Side-chain swaps in a nanobody against a PepSY domain

A helix lying beside a β-strand poses a mixed chemical problem. The strand's backbone offers hydrogen bonds that demand exact alignment, while the surrounding side chains place greasy patches next to charges that are costly to strip of water. A nanobody faced such a site on a PepSY domain-containing protein from Pseudomonadaceae.

Target sequence: MHKNPLMLAGMLLMSGTVFAADTPGADWITLEEAAAKARQAGYTQLHALEADDGKWQGEGLKADGRKYEFHIDPRSGTVIKDKLD

Starting nanobody: DVQLVESGGGLVQAGGSLRVSCAASGREEDLNAMGWFRQAPGKEREFVAAIRVSVDVTYYADSVKGRFTISRDSAKNTVYLQMNSLKPEDTAVYYCAALPPNSGNFKGLIKNAKYWGQGTQVTVSS

Co-folded model of the target and the binder:
Amino acid sequence: MHKNPLMLAGMLLMSGTVFAADTPGADWITLEEAAAKARQAGYTQLHALEADDGKWQGEGLKADGRKYEFHIDPRSGTVIKDKLD
Amino acid sequence: DVQLVESGGGLVQAGGSLRVSCAASGREEDLNAMGWFRQAPGKEREFVAAIRVSVDVTYYADSVKGRFTISRDSAKNTVYLQMNSLKPEDTAVYYCAALPPNSGNFKGLIKNAKYWGQGTQVTVSS
């Protein structure tokens, strides 16, 4: 072991880039796709849909007129949290 | 190139309602969002509300949530701000703004507002 390959492996794992939780990743569905998925899931009005902490996070009304907070998986577009606000 | 023209400002009693509108004209290829800012005398311009036009997602400053509603008419390239339960503190010049495409989260979007209207005065008397 005369080269230091561990430095390369550590460098890859550390990712000195900030956790860009408020910026969509390159392999994420777009904002437009996330909004469409939210509407398909029953949110009739969408408020504050943003990339946040590694997921799409938003608020929205459902047909009952009540406000919900929801998360959408950034790759599959599946609703992964649905909480009455 | 892109022009924003506000209208609908005026004098209204506290507790009253007013609707301001902003018409976009000229050659514009991409507008990601349109919104409203306001500036009271002696204060800095502050964000009020915005709508992402491609998806109709809305954003509001905390001070206006529940009282103000932003909407748009895509056929007329017009954005409206319905202001209800007005307070004297809402007195300001209200500016329409248009935001560029491809901004990241909403905070980055409002920092990069590209086009501005001339403003419309809203005065709320007690």

Nothing here was made or tested at the bench, so all structures and binding effects are predictions. Residues are numbered sequentially along each chain, without an antibody numbering scheme.

At the start, the nanobody's CDR2 loop ran from the target's helix (L31, E32, A35, R39) along the stretch from L46 to E50, while CDR3 reached D22 and E50. Each design was compared with the parent, the best sequence so far. Swaps always refer to nanobody residues.

The first design, S54T/Y59F, changed CDR2. S54 only grazed the target's E32, whereas Y59 lay against A48 and E50 and hydrogen-bonded to E50 and the L49 backbone. The pair was predicted to weaken binding. No reliable pose emerged. Phenylalanine lacks tyrosine's hydroxyl, so lost hydrogen bonding is a plausible cause, although the threonine may have contributed.

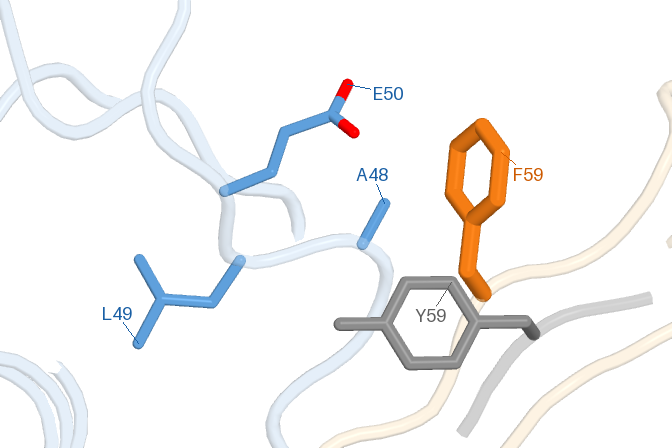
Y59F near the target's A48, L49 and E50, with the old side chain gray, the new one orange and target residues blue. Throughout, dashed lines are the polar contacts of just the one model drawn; the text follows the consensus of the predictions, so the two can differ.

R52K/D56E kept both charges while altering side-chain shape. R52 rested on the target's L31, and D56 brushed R39 and L46. This design came out behind in the prediction. Its placement was uncertain, but the result suggests that charge alone did not describe what at least one of these residues supplied.

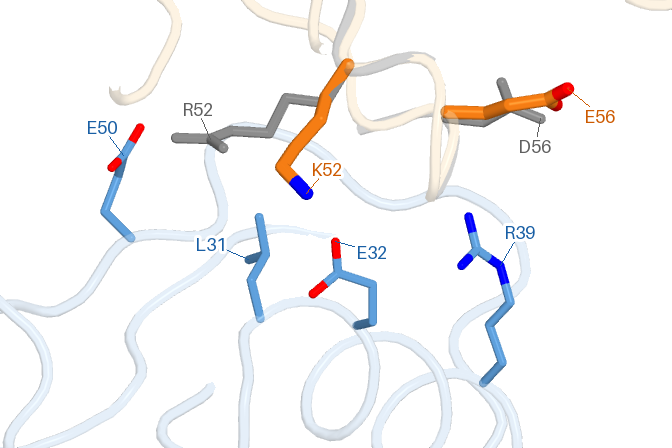
R52K/D56E, overlaid on the parent's pose, with the target's L31, E32, R39 and E50.

R52S/V55S put serines at the positions facing the helix. Besides R52's contact with L31, this involved V55, which nestled against the target's E32 and A35 and made a backbone hydrogen bond to R39. The design was predicted to bind more weakly. It had no dependable pose; small polar side chains probably covered too little of the helix.

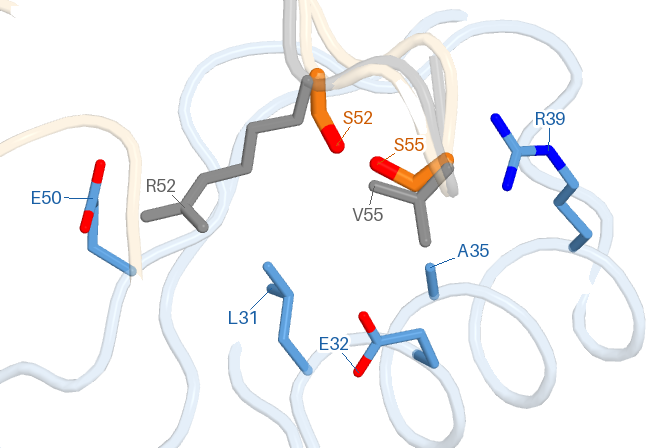
R52S/V55S, overlaid on the parent's pose, with the target's L31, E32, A35, R39 and E50.

Next came V57M/Y59I. V57 sat against the target's strand from L46 to L49, with Y59 farther along at A48 and E50. The prediction was for worse binding. The new contacts could not be established, but isoleucine has neither ring nor hydroxyl, and flexible methionine may have fitted less neatly than compact valine.

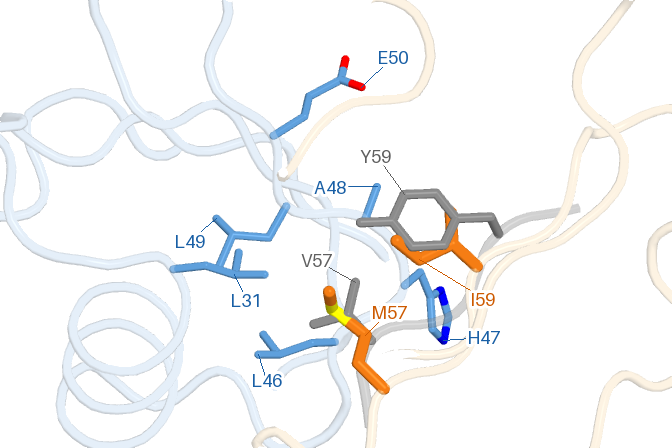
V57M/Y59I beside the target's L31 and L46 to E50.

T58K/F106Q changed two residues that bonded through their main chains: T58 in CDR2 with the backbone of the target's L46 and A48, and F106 in CDR3 with E50. The swaps were predicted to be damaging. Both replacements could in principle make the same bonds, and without a trustworthy pose the reason remained unclear.

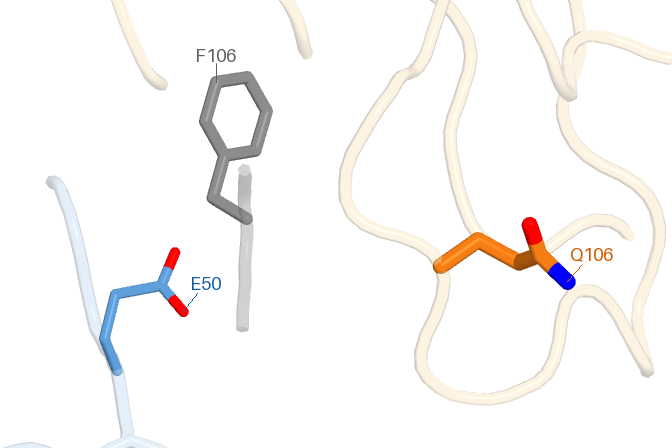
F106Q, overlaid on the parent's pose, near the target's E50.

In R52P/V57F, proline replaced the arginine on the target's L31, and an aromatic ring replaced the valine on L46 to L49. Binding was predicted to weaken. The model found no convincing arrangement. Proline could have distorted CDR2, or phenylalanine could have crowded the strand.

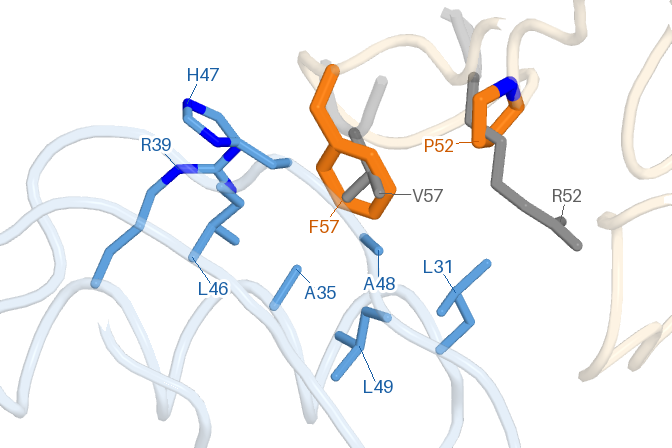
R52P/V57F with the target's L31, A35, R39 and L46 to L49.

V55F/Y59L enlarged the residue against the target's E32 and A35 and exchanged the tyrosine bonded to L49 and E50 for leucine. This combination was predicted to bind worse. Its geometry was unresolved, though leucine cannot form side-chain hydrogen bonds and phenylalanine may have been too bulky beside the helix.

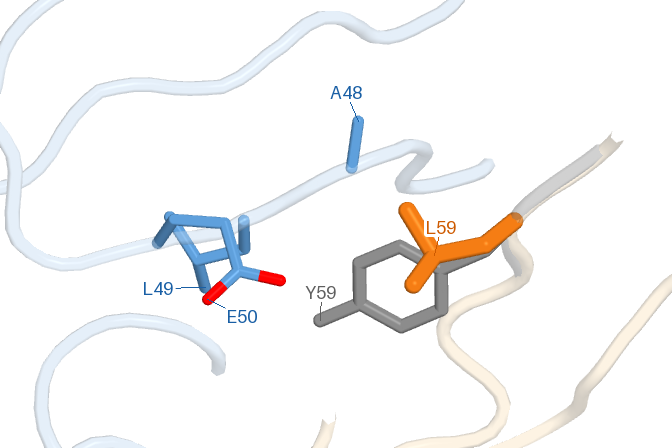
Y59L, overlaid on the parent's pose, near the target's A48, L49 and E50.

N105R/F106H altered CDR3, where N105 touched the target's D22 and the F106 backbone bonded to E50. It fell behind the parent in the prediction. No salt bridge could be inferred, because the pose was unreliable. Arginine near an acidic residue looks attractive, but opposite charges help only if the loop can bring them together.

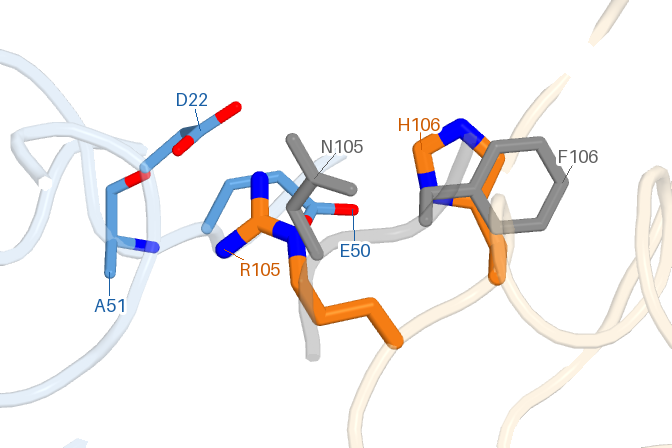
N105R/F106H, overlaid on the parent's pose, with the target's D22, E50 and A51.

V55A/F106L trimmed the valine on the target's E32 and A35 and the phenylalanine whose backbone met E50. The design was predicted to bind more weakly. It did not settle into a clear pose. Alanine may have left a gap against the helix, though the two effects could not be separated.

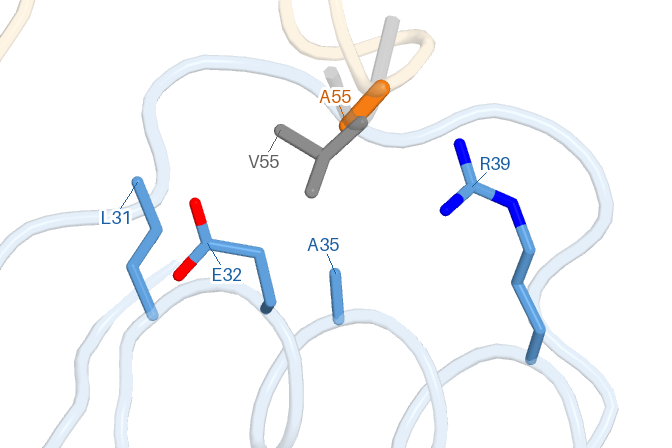
V55A, overlaid on the parent's pose, with the target's L31, E32, A35 and R39.

V55K/V57I changed both CDR2 valines, one on the target's E32 and A35, the other on L46 to L49. Together the swaps were predicted to weaken binding. With no credible pose, there was no sign that lysine paired with E32. Either longer side chain may have disturbed a close fit.

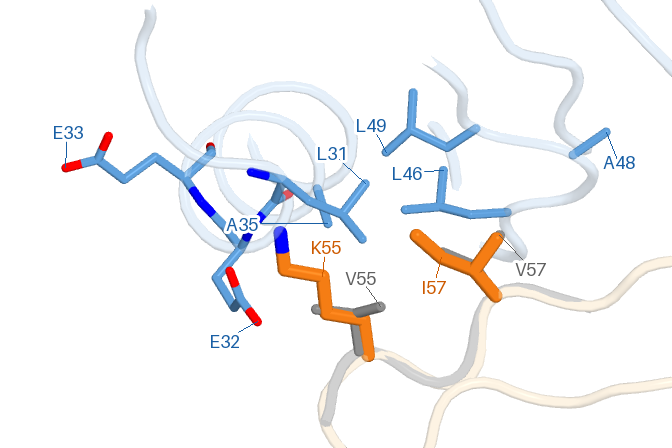
V55K/V57I, overlaid on the parent's pose, with the target's L31, E32, E33, A35, L46, A48 and L49.

T58Y/S103I replaced the threonine that paired with the backbone of the target's L46 and A48, along with a CDR3 serine that had no steady contact. This design was predicted to bind far more tightly and became the parent. Y58 kept the backbone bonds and also lay against Q45 and H47, while I103 made no lasting contact. Elsewhere, the D56 backbone bonded to R39, Y59 packed against L49, and G104 paired with the A51 backbone, although V57 lost touch with A48. A broad ring covering the strand's side chains is a likely explanation, but I103 may have helped by shaping CDR3.

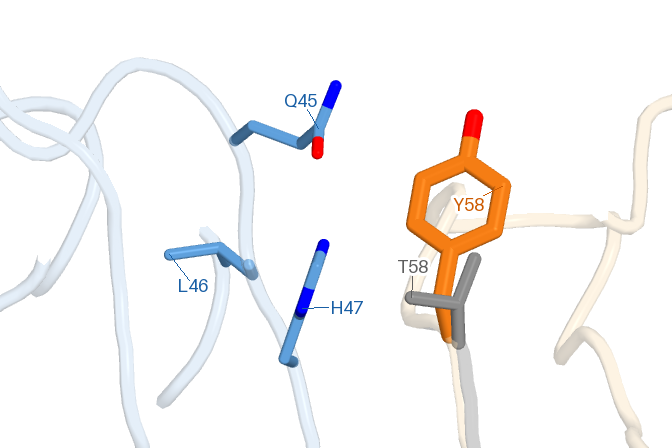
T58Y beside the target's Q45, L46 and H47.

On this parent, D56N/Y59R removed a negative charge and added a positive one. D56 bonded through its backbone to the target's R39, and Y59 covered A48 and L49 while bonding to the L49 backbone. The pair was predicted to be severely damaging. No reliable pose remained. Arginine probably substituted poorly for the ring on these nonpolar residues, and asparagine gave up any attraction to R39.

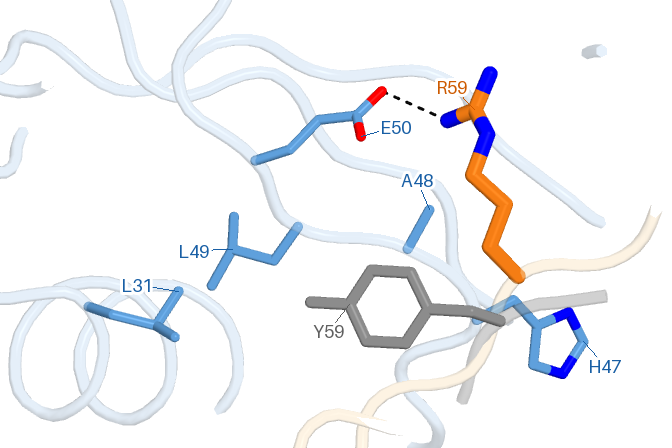
Y59R with the target's L31 and H47 to E50.

N105T/F106L returned to the CDR3 residues that touched the target's D22 and bonded to E50. It came out ahead in the prediction, and both swaps were carried forward. T105 contacted A51 as well as D22, and L106 preserved the backbone bond to E50. Threonine's methyl group may have suited the small, nonpolar A51. F106L had also appeared in the weaker V55A design, so its effect could not be judged apart from its partner and parent.

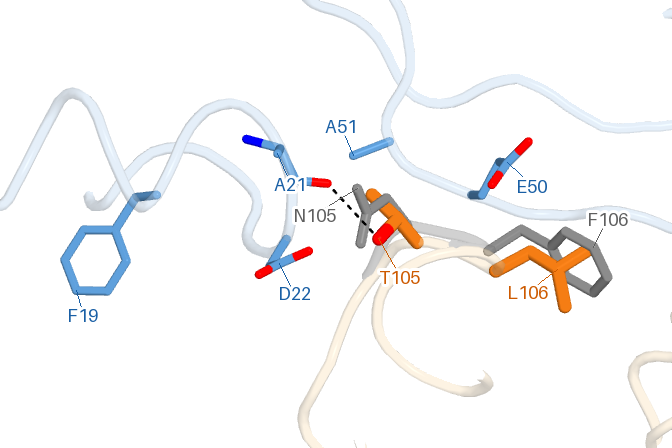
N105T/F106L with the target's F19, A21, D22, E50 and A51.

S54R/G104N enlarged two small residues. S54 by now had no steady contact, and G104 paired with the backbone of the target's A51. The swaps were predicted to strengthen binding, making this the new parent. N104 kept that pairing and reached P24 and W56, while R54 only skimmed E32 and T105 lost its contact with A51. Asparagine plausibly filled space against two rings that glycine could not reach, though arginine's attraction to the acidic E32 may also have counted.

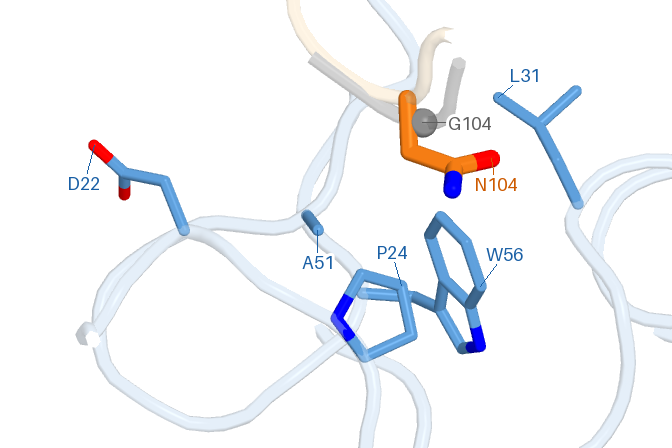
G104N with the target's D22, P24, L31, A51 and W56.

R54S/V55P restored serine at the position skimming the target's E32 and replaced V55, which leaned on E32 and bonded through its backbone to R39. The design was predicted to bind much worse. Its pose could not be trusted. Serine had served in earlier parents, so suspicion fell mainly on proline, which restricts the backbone and may have bent the turn away from R39.

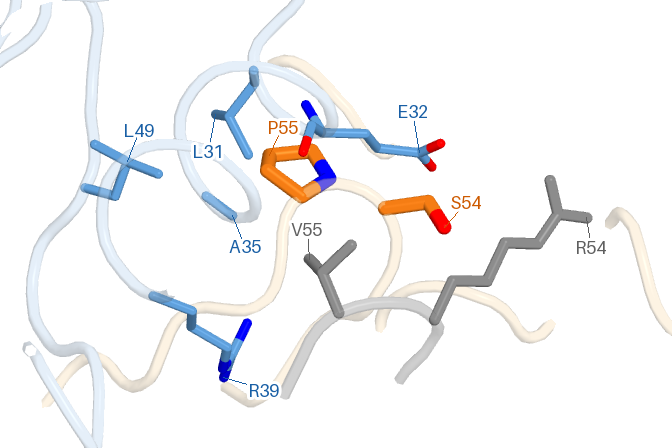
R54S/V55P, overlaid on the parent's pose, with the target's L31, E32, A35, R39 and L49.

V55R/Y58N replaced the same valine on the target's E32, together with the tyrosine lying over Q45 and H47. It came out far behind in the prediction. The contacts were again undetermined. Asparagine lacks the ring's broad surface, and arginine may have been too long for the helix contact or repelled by R39.

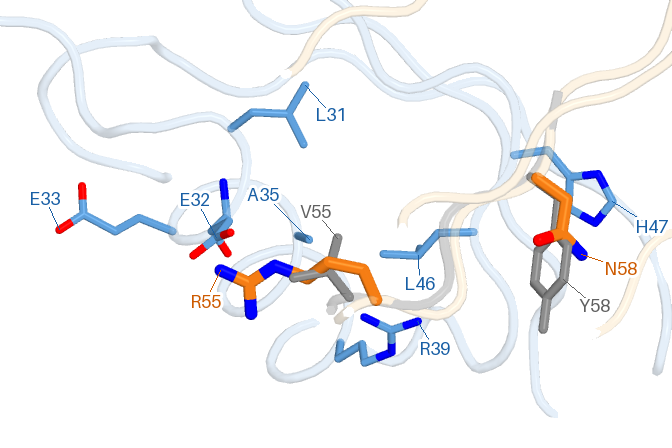
V55R/Y58N, overlaid on the parent's pose, with the target's L31, E32, E33, A35, R39, L46 and H47.

The best design overall therefore carried S54R/T58Y/S103I/G104N/N105T/F106L. It was predicted to bind far better than the starting nanobody, with a confidently modelled interface in which framework residue Y60 also touched the target's H47.

Final nanobody: DVQLVESGGGLVQAGGSLRVSCAASGREEDLNAMGWFRQAPGKEREFVAAIRVRVDVYYYADSVKGRFTISRDSAKNTVYLQMNSLKPEDTAVYYCAALPPNINTLKGLIKNAKYWGQGTQVTVSS

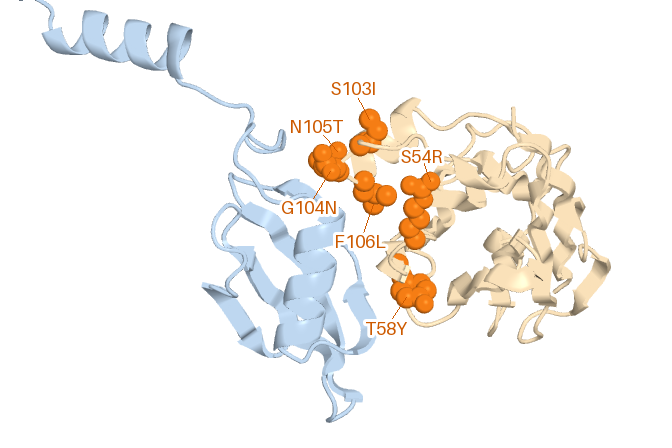
The final complex, with the target pale blue, the nanobody pale orange and side chains that differ from the start shown as orange spheres.

For this target, the predictions favored a CDR2 that paired with the strand backbone and covered its side chains. That meant compact valine at 57 against the target's L46, H47 and L49, tyrosine at 58 over Q45 and H47, and tyrosine at 59 packing on A48 and L49 and bonding to the L49 backbone. At the helix, they favored keeping R52 on L31 and V55 on E32, with the backbones of V55 and D56 bonding to R39. In CDR3, modest side chains suited the site: N104 against the target's P24 and W56 while pairing with A51, T105 on D22, and L106 with its backbone bonded to E50.

The predictions argued against replacing R52, V55, V57 or Y59, putting proline in CDR2, or counting on a nearby acidic residue to reward a positive charge. Since all swaps came in pairs, these preferences are inferences, but the broad pattern favored preserving the backbone hydrogen bonds and adding side-chain contact around them.